Nanobody design against a STAS domain-containing protein

The target is a STAS domain-containing protein from Trebonia sp.

Target sequence: MNTDPPSTGSDSLAFSVSREAGYAVLSVAGNIDTGTEQRFRDALASVLAHGAPRIVVDLSRVAFMSSAGVGVLMGVRRVLADAGGSLVLASPHGEVAQVLSITGVAEVIPVAASVADAVAALGS

Starting nanobody, numbered sequentially rather than by an antibody scheme: QVQLVETGGGLVQPGGSLRLSCTASGFTLSNYALTWYRQAPGKQRELVAVIGSYDGSTNYTDSVRGRFTISRDNTKNMVYLQMNSLKPEDTAVYYCNVFGSDSWGQGTQVTVSS

Co-folded model of the target and the binder:
């Protein structure tokens, strides 16, 4: 049985980036809240600064997202659109999927069930 | 509330150079990725350049690549846009902004005219 605590609170957020021709996938693990929103914003900025204005955010390992995280997504969507690119979210689940639905993010940022589906949506 | 102030604009001849500056009080810019935007008369605001907060990575819109350089000096809490080989189409009000923010300063006017 796994005895490690789950990723918790504002102190724990991890990223990895897979860079492809014409897009990047930012995989996020942990909680996106007021304590981590700056790190989330900076990770997205770094992906754009390395030349990828078309970004998939893989939320499959994100356990929690607050209104701060929603704000980051909305602001970054605008910047990526201004750069001629786009933002797609992949694999939100549980409470995160509910937050995206309730806040209306899913009506302005495409949400896909998998990274593969999200990549297919980037062309839109 | 964060206040970003743009300075360094002016009138310059084609082929000339300007350095724009972005400053803040009560706010440490080194913790944030920053953008420069510009807005020409009658046009929508467009992204010009971005600089990352941690790795110093940069990217540019195609029309300025190779001519403009975004940089930062964390000891002075400043971000710059060095603009070389200026063209009449670079005429615009230039704005700096925290990446993804909708809070805008007054901007600084750049006019490229012979």

Every structure and outcome here comes from computational prediction, and none has been measured in an assay.

Variant 1. The binder takes two changes, Tyr32 to Ala in CDR1 and Val50 to Asp in CDR2. Versus the incumbent, here the starting design, it is predicted to bind far more weakly. Tyr32 only grazes the target's Gln38 and Asp42, while Val50 rests against its Leu48 and Ala49. The variant has no reliable modelled placement. A carboxylate on that nonpolar patch is a plausible cause, although the changes are not tested separately.

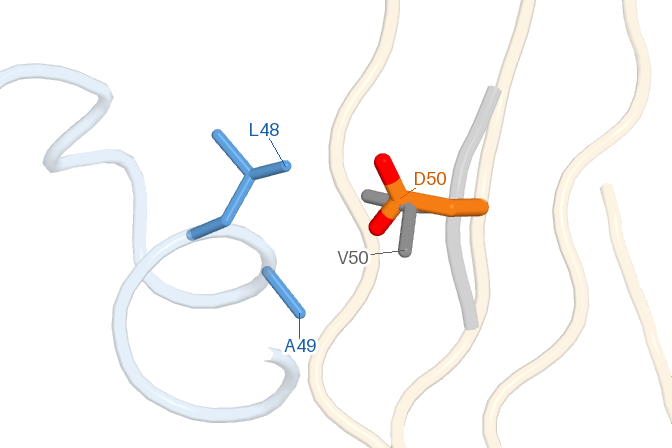
Val50 to Asp, overlaid on the earlier pose near target Leu48 and Ala49, with the old side chain gray, the new one orange and target residues blue. In every panel, a dashed line is a polar contact in that particular model; the text follows the consensus of the predictions, so the two can differ.

Variant 2. CDR3 changes Phe99 to Trp and Asp102 to Val. Against the incumbent, this variant loses heavily on predicted affinity. Phe99 lies among the target's Leu44, Ala45, Leu48, Val76 and Val79, with a backbone hydrogen bond to Arg41, whereas Asp102 just brushes target Arg78. The variant cannot be placed with confidence. The larger indole may overfill this hydrophobic pocket, but Val102 could contribute.

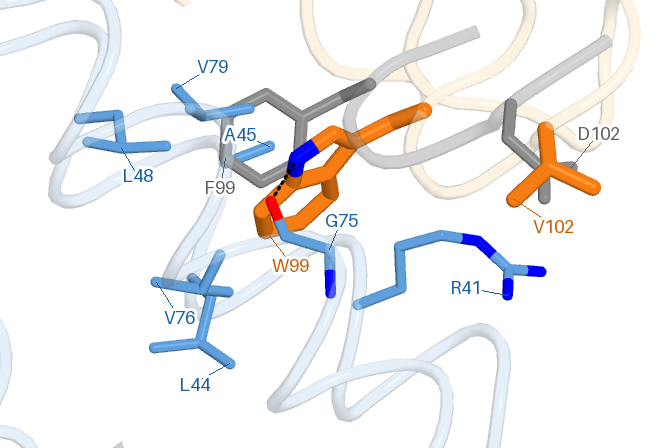
Phe99 to Trp and Asp102 to Val, with target residues including Arg41, Leu44, Leu48, Val76 and Val79.

Variant 3. Tyr32 to Ser and Phe99 to Tyr in the binder likely make it much poorer than the incumbent. No dependable pose emerges. Tyr99 keeps the ring but adds a hydroxyl, which would be costly to bury among the target's aliphatic side chains. The aromatic ring at binder position 32 is also gone, so the cause remains shared.

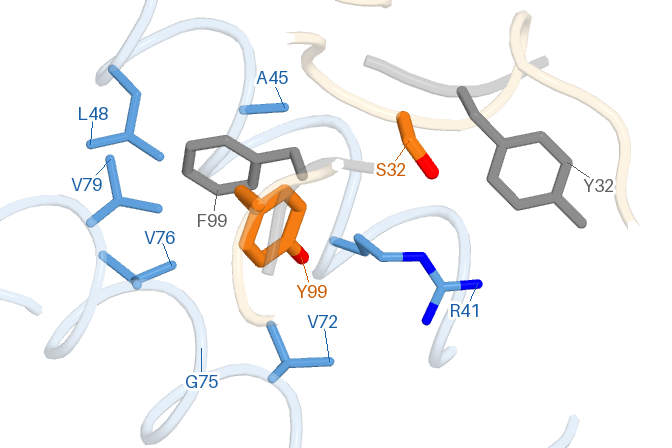
Phe99 to Tyr and Tyr32 to Ser, with target residues including Arg41, Leu48, Val72, Val76 and Val79.

Variant 4. With binder Ala33 to His in CDR1 and Gly100 to Phe in CDR3, affinity will probably fall sharply. Ala33 sits lightly by the target's Asp42 and Ala45, and Gly100 skims Arg41, Gly75, Val76, Arg78 and Val79. The new binding mode is uncertain. Both changes put rings where small residues face target helices, so crowding is a reasonable inference.

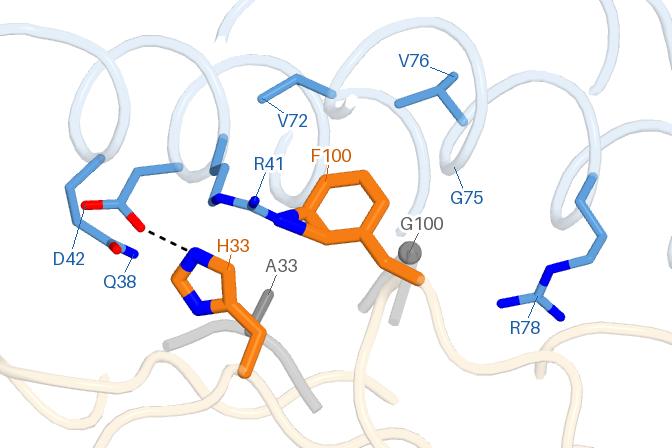
Gly100 to Phe and Ala33 to His, with target residues including Arg41, Asp42, Gly75 and Val76.

Variant 5. The only change is Ser53 to Ile in CDR2, and the variant is predicted to bind more weakly than the incumbent. The serine's hydrogen bond to target Asp42 becomes a nonpolar contact with the same residue. Elsewhere, binder Tyr37 loses its hydrogen bond to target Asp82, and binder Ser57 its contact with target Ala49. In this background, the added packing apparently does not repay those losses.

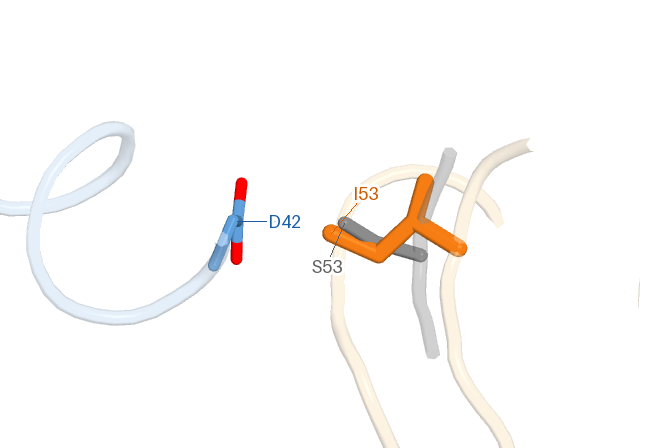
Ser53 to Ile beside target Asp42.

Variant 6. CDR3 changes Gly100 to Arg and Ser101 to Gly. Against the incumbent, the variant loses by a wide margin on computed affinity. Ser101 had offered a backbone hydrogen bond to target Arg78, and the variant has no trustworthy pose. Arg100 would bring bulk and positive charge near the target's Arg41 and Arg78, while Gly101 may loosen the loop. Either could matter.

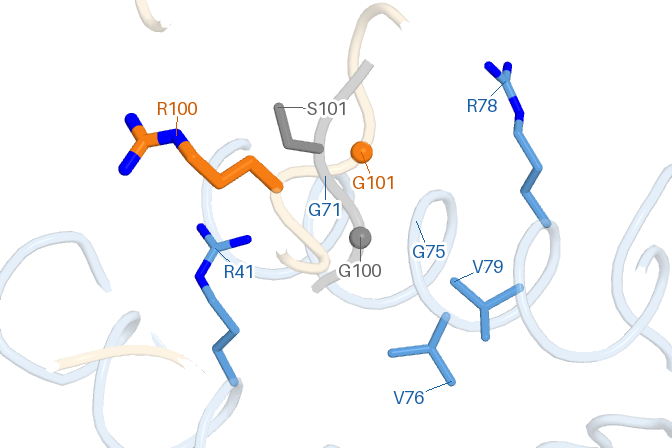
Gly100 to Arg and Ser101 to Gly, with target residues including Arg41, Gly75, Val76 and Arg78.

Variant 7. Ser53 to Ile together with Gly100 to Ala likely gives a better binder than the incumbent. Ile53 again trades a hydrogen bond for packing against target Asp42. Where glycine made only glancing contact, Ala100 nestles against the target's Gly75 and Val76 and forms a backbone hydrogen bond to Arg41. Binder Asn59 gains a bond to the backbone of target Gly51, while binder Tyr37 loses its bond to Asp82. Since Ile53 alone fares worse, the gain points to Ala100, alone or in cooperation with it. A methyl group may be just enough to fill this shallow space. Both changes carry forward.

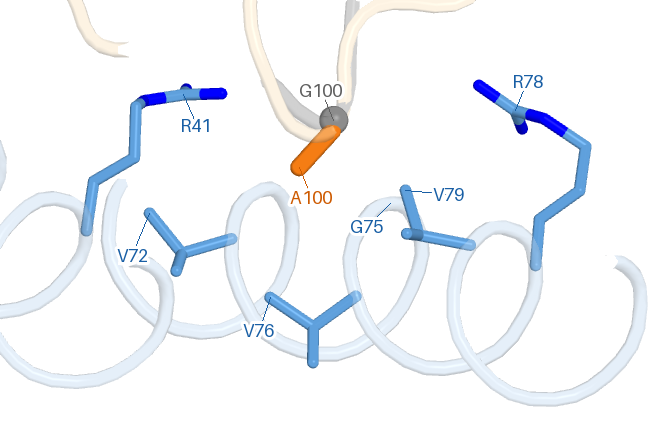
Gly100 to Ala, with target residues including Arg41, Gly75 and Val76.

Variant 8. With Thr58 to Gln and Asn59 to Gly in CDR2, affinity will probably stay about the same. Binder position 58 only grazes target Ala49 either way. Gly59 gives up the asparagine's hydrogen bonds to the target backbone at Leu48 and Gly51, and most of its contact with Ala49. Binder Tyr54 loses packing against target Asp42, and binder Asp55 and Ser57 lose contacts with His50, while binder Phe99 gains packing against Arg41. The contacts do not readily explain the tie. The incumbent stays.

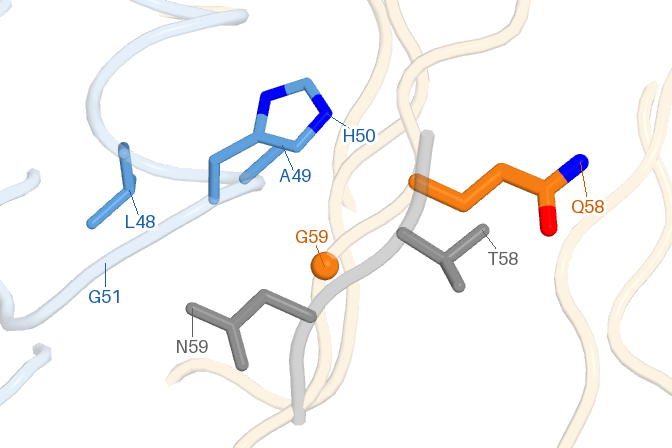
Asn59 to Gly and Thr58 to Gln, beside target Leu48, Ala49, His50 and Gly51.

Variant 9. The binder changes Val50 to Tyr and Phe99 to Pro, and is predicted to bind far more weakly than the incumbent. Its position on the target is unresolved. Tyrosine may be too large for the valine's place against target Leu48 and Ala49. Proline removes the ring that reaches into the hydrophobic pocket and constrains the CDR3 backbone, so either change could be responsible.

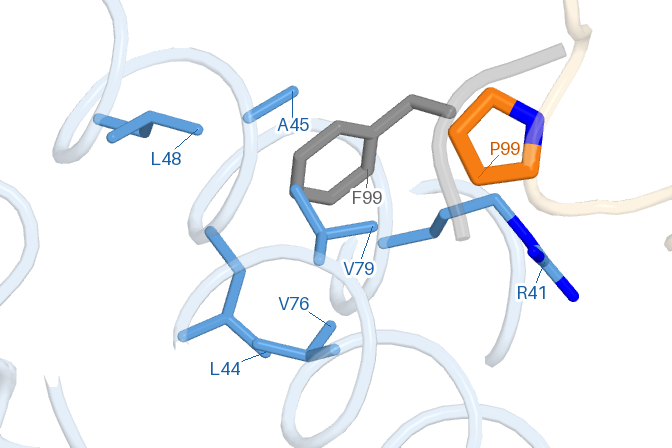
Phe99 to Pro, overlaid on the earlier pose among target Arg41, Leu44, Ala45, Leu48, Val76 and Val79.

Variant 10. CDR2 changes Ile53 to Asp and Tyr54 to Gly. Against the incumbent, the variant loses on modelled affinity. Asp53 still touches target Asp42 but now places one negative charge beside another. Tyr54, which in the incumbent both leans on Asp42 and hydrogen-bonds to it, gives way to a glycine with no persistent contact. Repulsion and lost packing are both plausible causes.

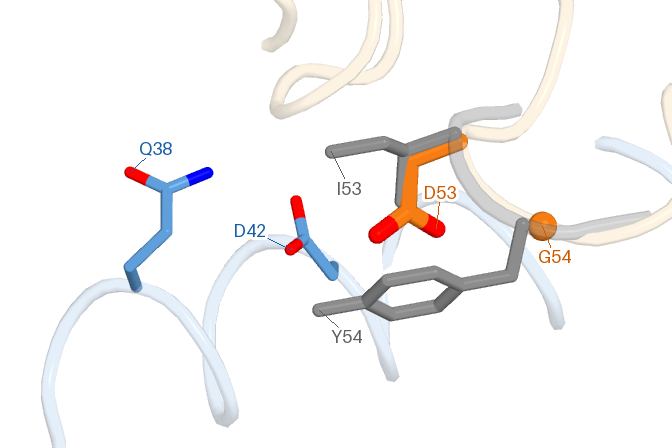
Ile53 to Asp and Tyr54 to Gly, near target Gln38 and Asp42.

Variant 11. Tyr54 to Ile in CDR2 likely makes a much better binder than the incumbent. The tyrosine's hydrogen bond and packing with target Asp42 give way to light contacts with Asp42, Ala43 and Ser46, and binder Ser57 gains a hydrogen bond to target His50. These contacts hardly account for so large a gain. One possibility is that a compact, branched side chain lets the loop settle better against the helix. Ile54 carries forward.

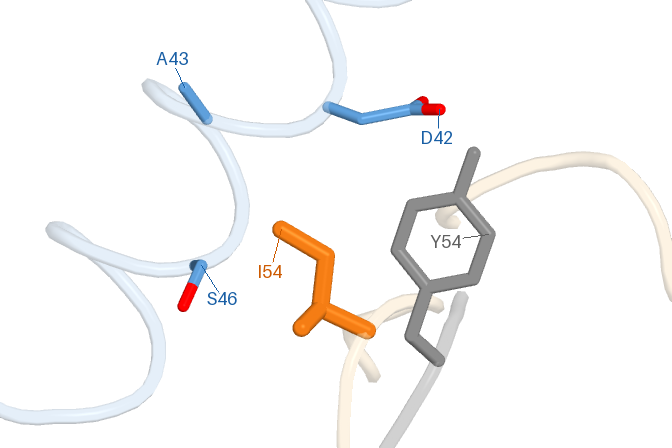
Tyr54 to Ile beside target Asp42, Ala43 and Ser46.

Variant 12. With Ser57 to Tyr in CDR2 and Phe99 to Leu in CDR3, affinity will probably drop steeply. Ser57 fits against the target's Ala49 and His50 and hydrogen-bonds to the latter, an arrangement a bulky ring may disrupt. Leu99 stays hydrophobic but may fill the pocket less well than a flat phenyl ring. With no credible pose and paired changes, neither explanation is established.

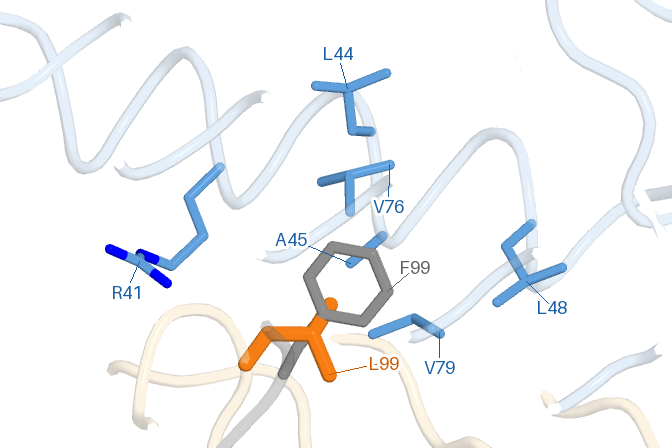
Phe99 to Leu, overlaid on the earlier pose among target Arg41, Leu44, Ala45, Leu48, Val76 and Val79.

Variant 13. The binder changes Asn59 to Arg and Ser101 to Thr, and is predicted to bind far more weakly than the incumbent. Arg59 lies along the target's Leu48, Ala49 and Pro53, keeping the hydrogen bond to the Gly51 backbone but losing the one to Leu48. Thr101 makes a backbone hydrogen bond to target Arg78, where Ser101 in the incumbent only brushes Arg41. Binder Asn31, Tyr37 and Phe99 gain contacts with target Gln38, Asp82 and Leu48, respectively. However, binder Val50 comes away from Leu48 and Ala49, and framework Leu47 loses its backbone hydrogen bond with target Asp82. The long arginine may displace contacts that matter more than those gained.

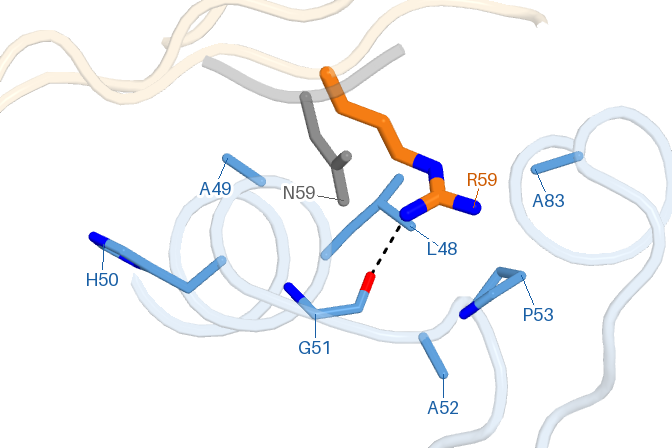
Asn59 to Arg, with target residues including Leu48, Ala49, Gly51 and Pro53.

Variant 14. The changes are Leu34 to Met in CDR1 and Gly52 to Ala in CDR2. Against the incumbent, the variant wins on predicted affinity. Binder position 34 has no lasting target contact before or after. Gly52 only skims target Ala49, whereas Ala52 sits against target Ser46. The added methyl may close a small gap, although an internal effect of Met34 cannot be excluded. Both changes carry forward.

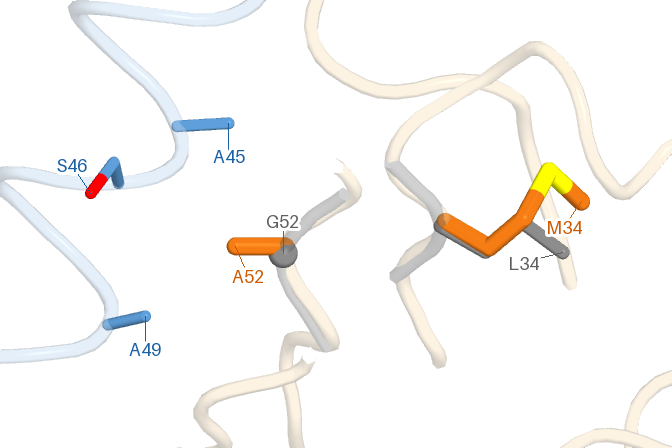
Gly52 to Ala and Leu34 to Met, with target Ala45, Ser46 and Ala49.

Variant 15. Ile54 to Phe in CDR2 likely gives a poorer binder than the incumbent. Ile54 now rests against target Asp42 and Phe54 does too, but binder Ala52 loses its contact with target Ser46. The ring may prop the loop away from the helix, which would also fit the earlier advantage of isoleucine over tyrosine.

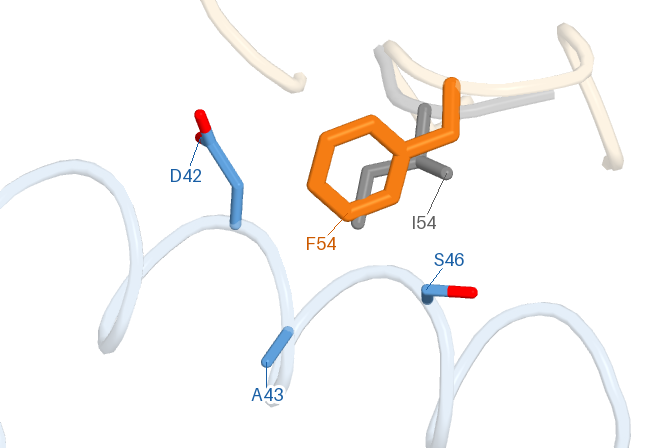
Ile54 to Phe beside target Asp42, Ala43 and Ser46.

Variant 16. With Asp55 to Thr in CDR2 and Ala100 to Ile in CDR3, affinity will probably decrease greatly. The variant has no well-defined pose. Threonine may fail to replace the aspartate's hydrogen bond to target His50, and isoleucine may be too bulky for the alanine's place against target Gly75 and Val76. Their effects cannot be separated.

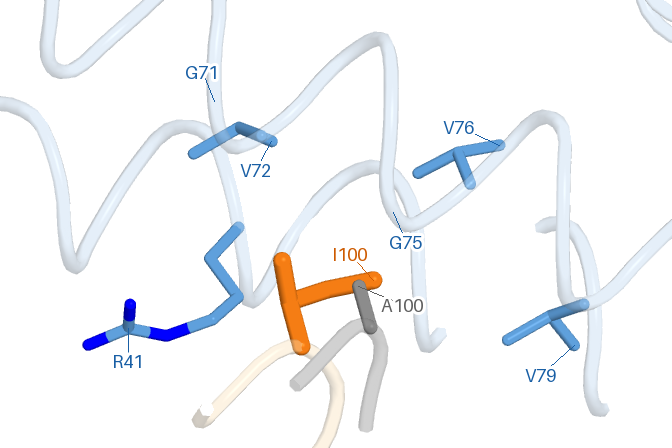
Ala100 to Ile, with target residues including Arg41, Val72, Gly75 and Val76.

The best design overall is variant 14, which carries Leu34 to Met, Gly52 to Ala, Ser53 to Ile, Tyr54 to Ile and Gly100 to Ala. It is predicted to bind far better than the starting design, with a confidently modelled interface.

Final sequence: QVQLVETGGGLVQPGGSLRLSCTASGFTLSNYAMTWYRQAPGKQRELVAVIAIIDGSTNYTDSVRGRFTISRDNTKNMVYLQMNSLKPEDTAVYYCNVFASDSWGQGTQVTVSS

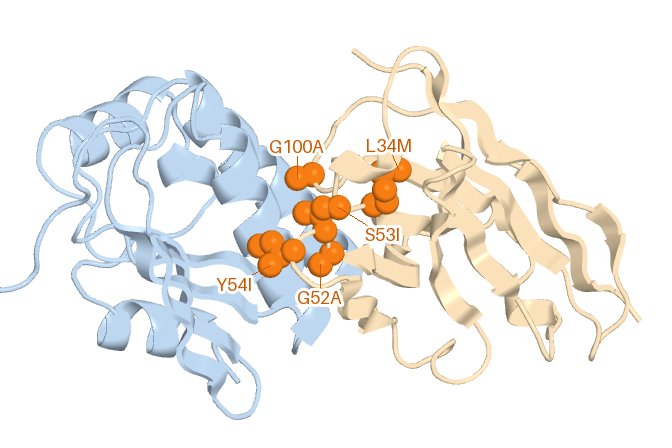
The final complex, with the target pale blue, the binder pale orange and side chains that differ from the start as orange spheres.

The predictions favor a close, largely nonpolar fit to this target's helices. In CDR3, that means Phe99 against the target's Leu44, Ala45, Val76 and Val79, and a small Ala100 against Gly75 and Val76, with both backbones hydrogen-bonded to target Arg41. Every variant that replaces Phe99 or puts something larger than alanine at position 100 fares far worse, though each includes a second change.

In CDR2, they favor compact side chains: Val50 against the target's Leu48 and Ala49, Ala52 against Ser46, and Ile54 near Asp42. Isoleucine over an aromatic ring at position 54 is the best-isolated preference. Ile53 is retained, but is unfavorable when introduced alone. Short polar binder residues complete the edge, with Asp55 and Ser57 bonding to target His50 and Asn59 to the nearby backbone, although the tie with Gly59 suggests that asparagine is dispensable.

The final model also uses the binder's framework, with Tyr37 and Leu47 against target Asp82 and Arg45 forming a salt bridge to it, while binder Tyr32 meets target Gln38. These framework contacts are untested by direct changes. With the caution due to paired changes, the predictions argue against charge or bulk at binder positions 50 and 100, a negative charge beside target Asp42, and a long arginine at binder position 59.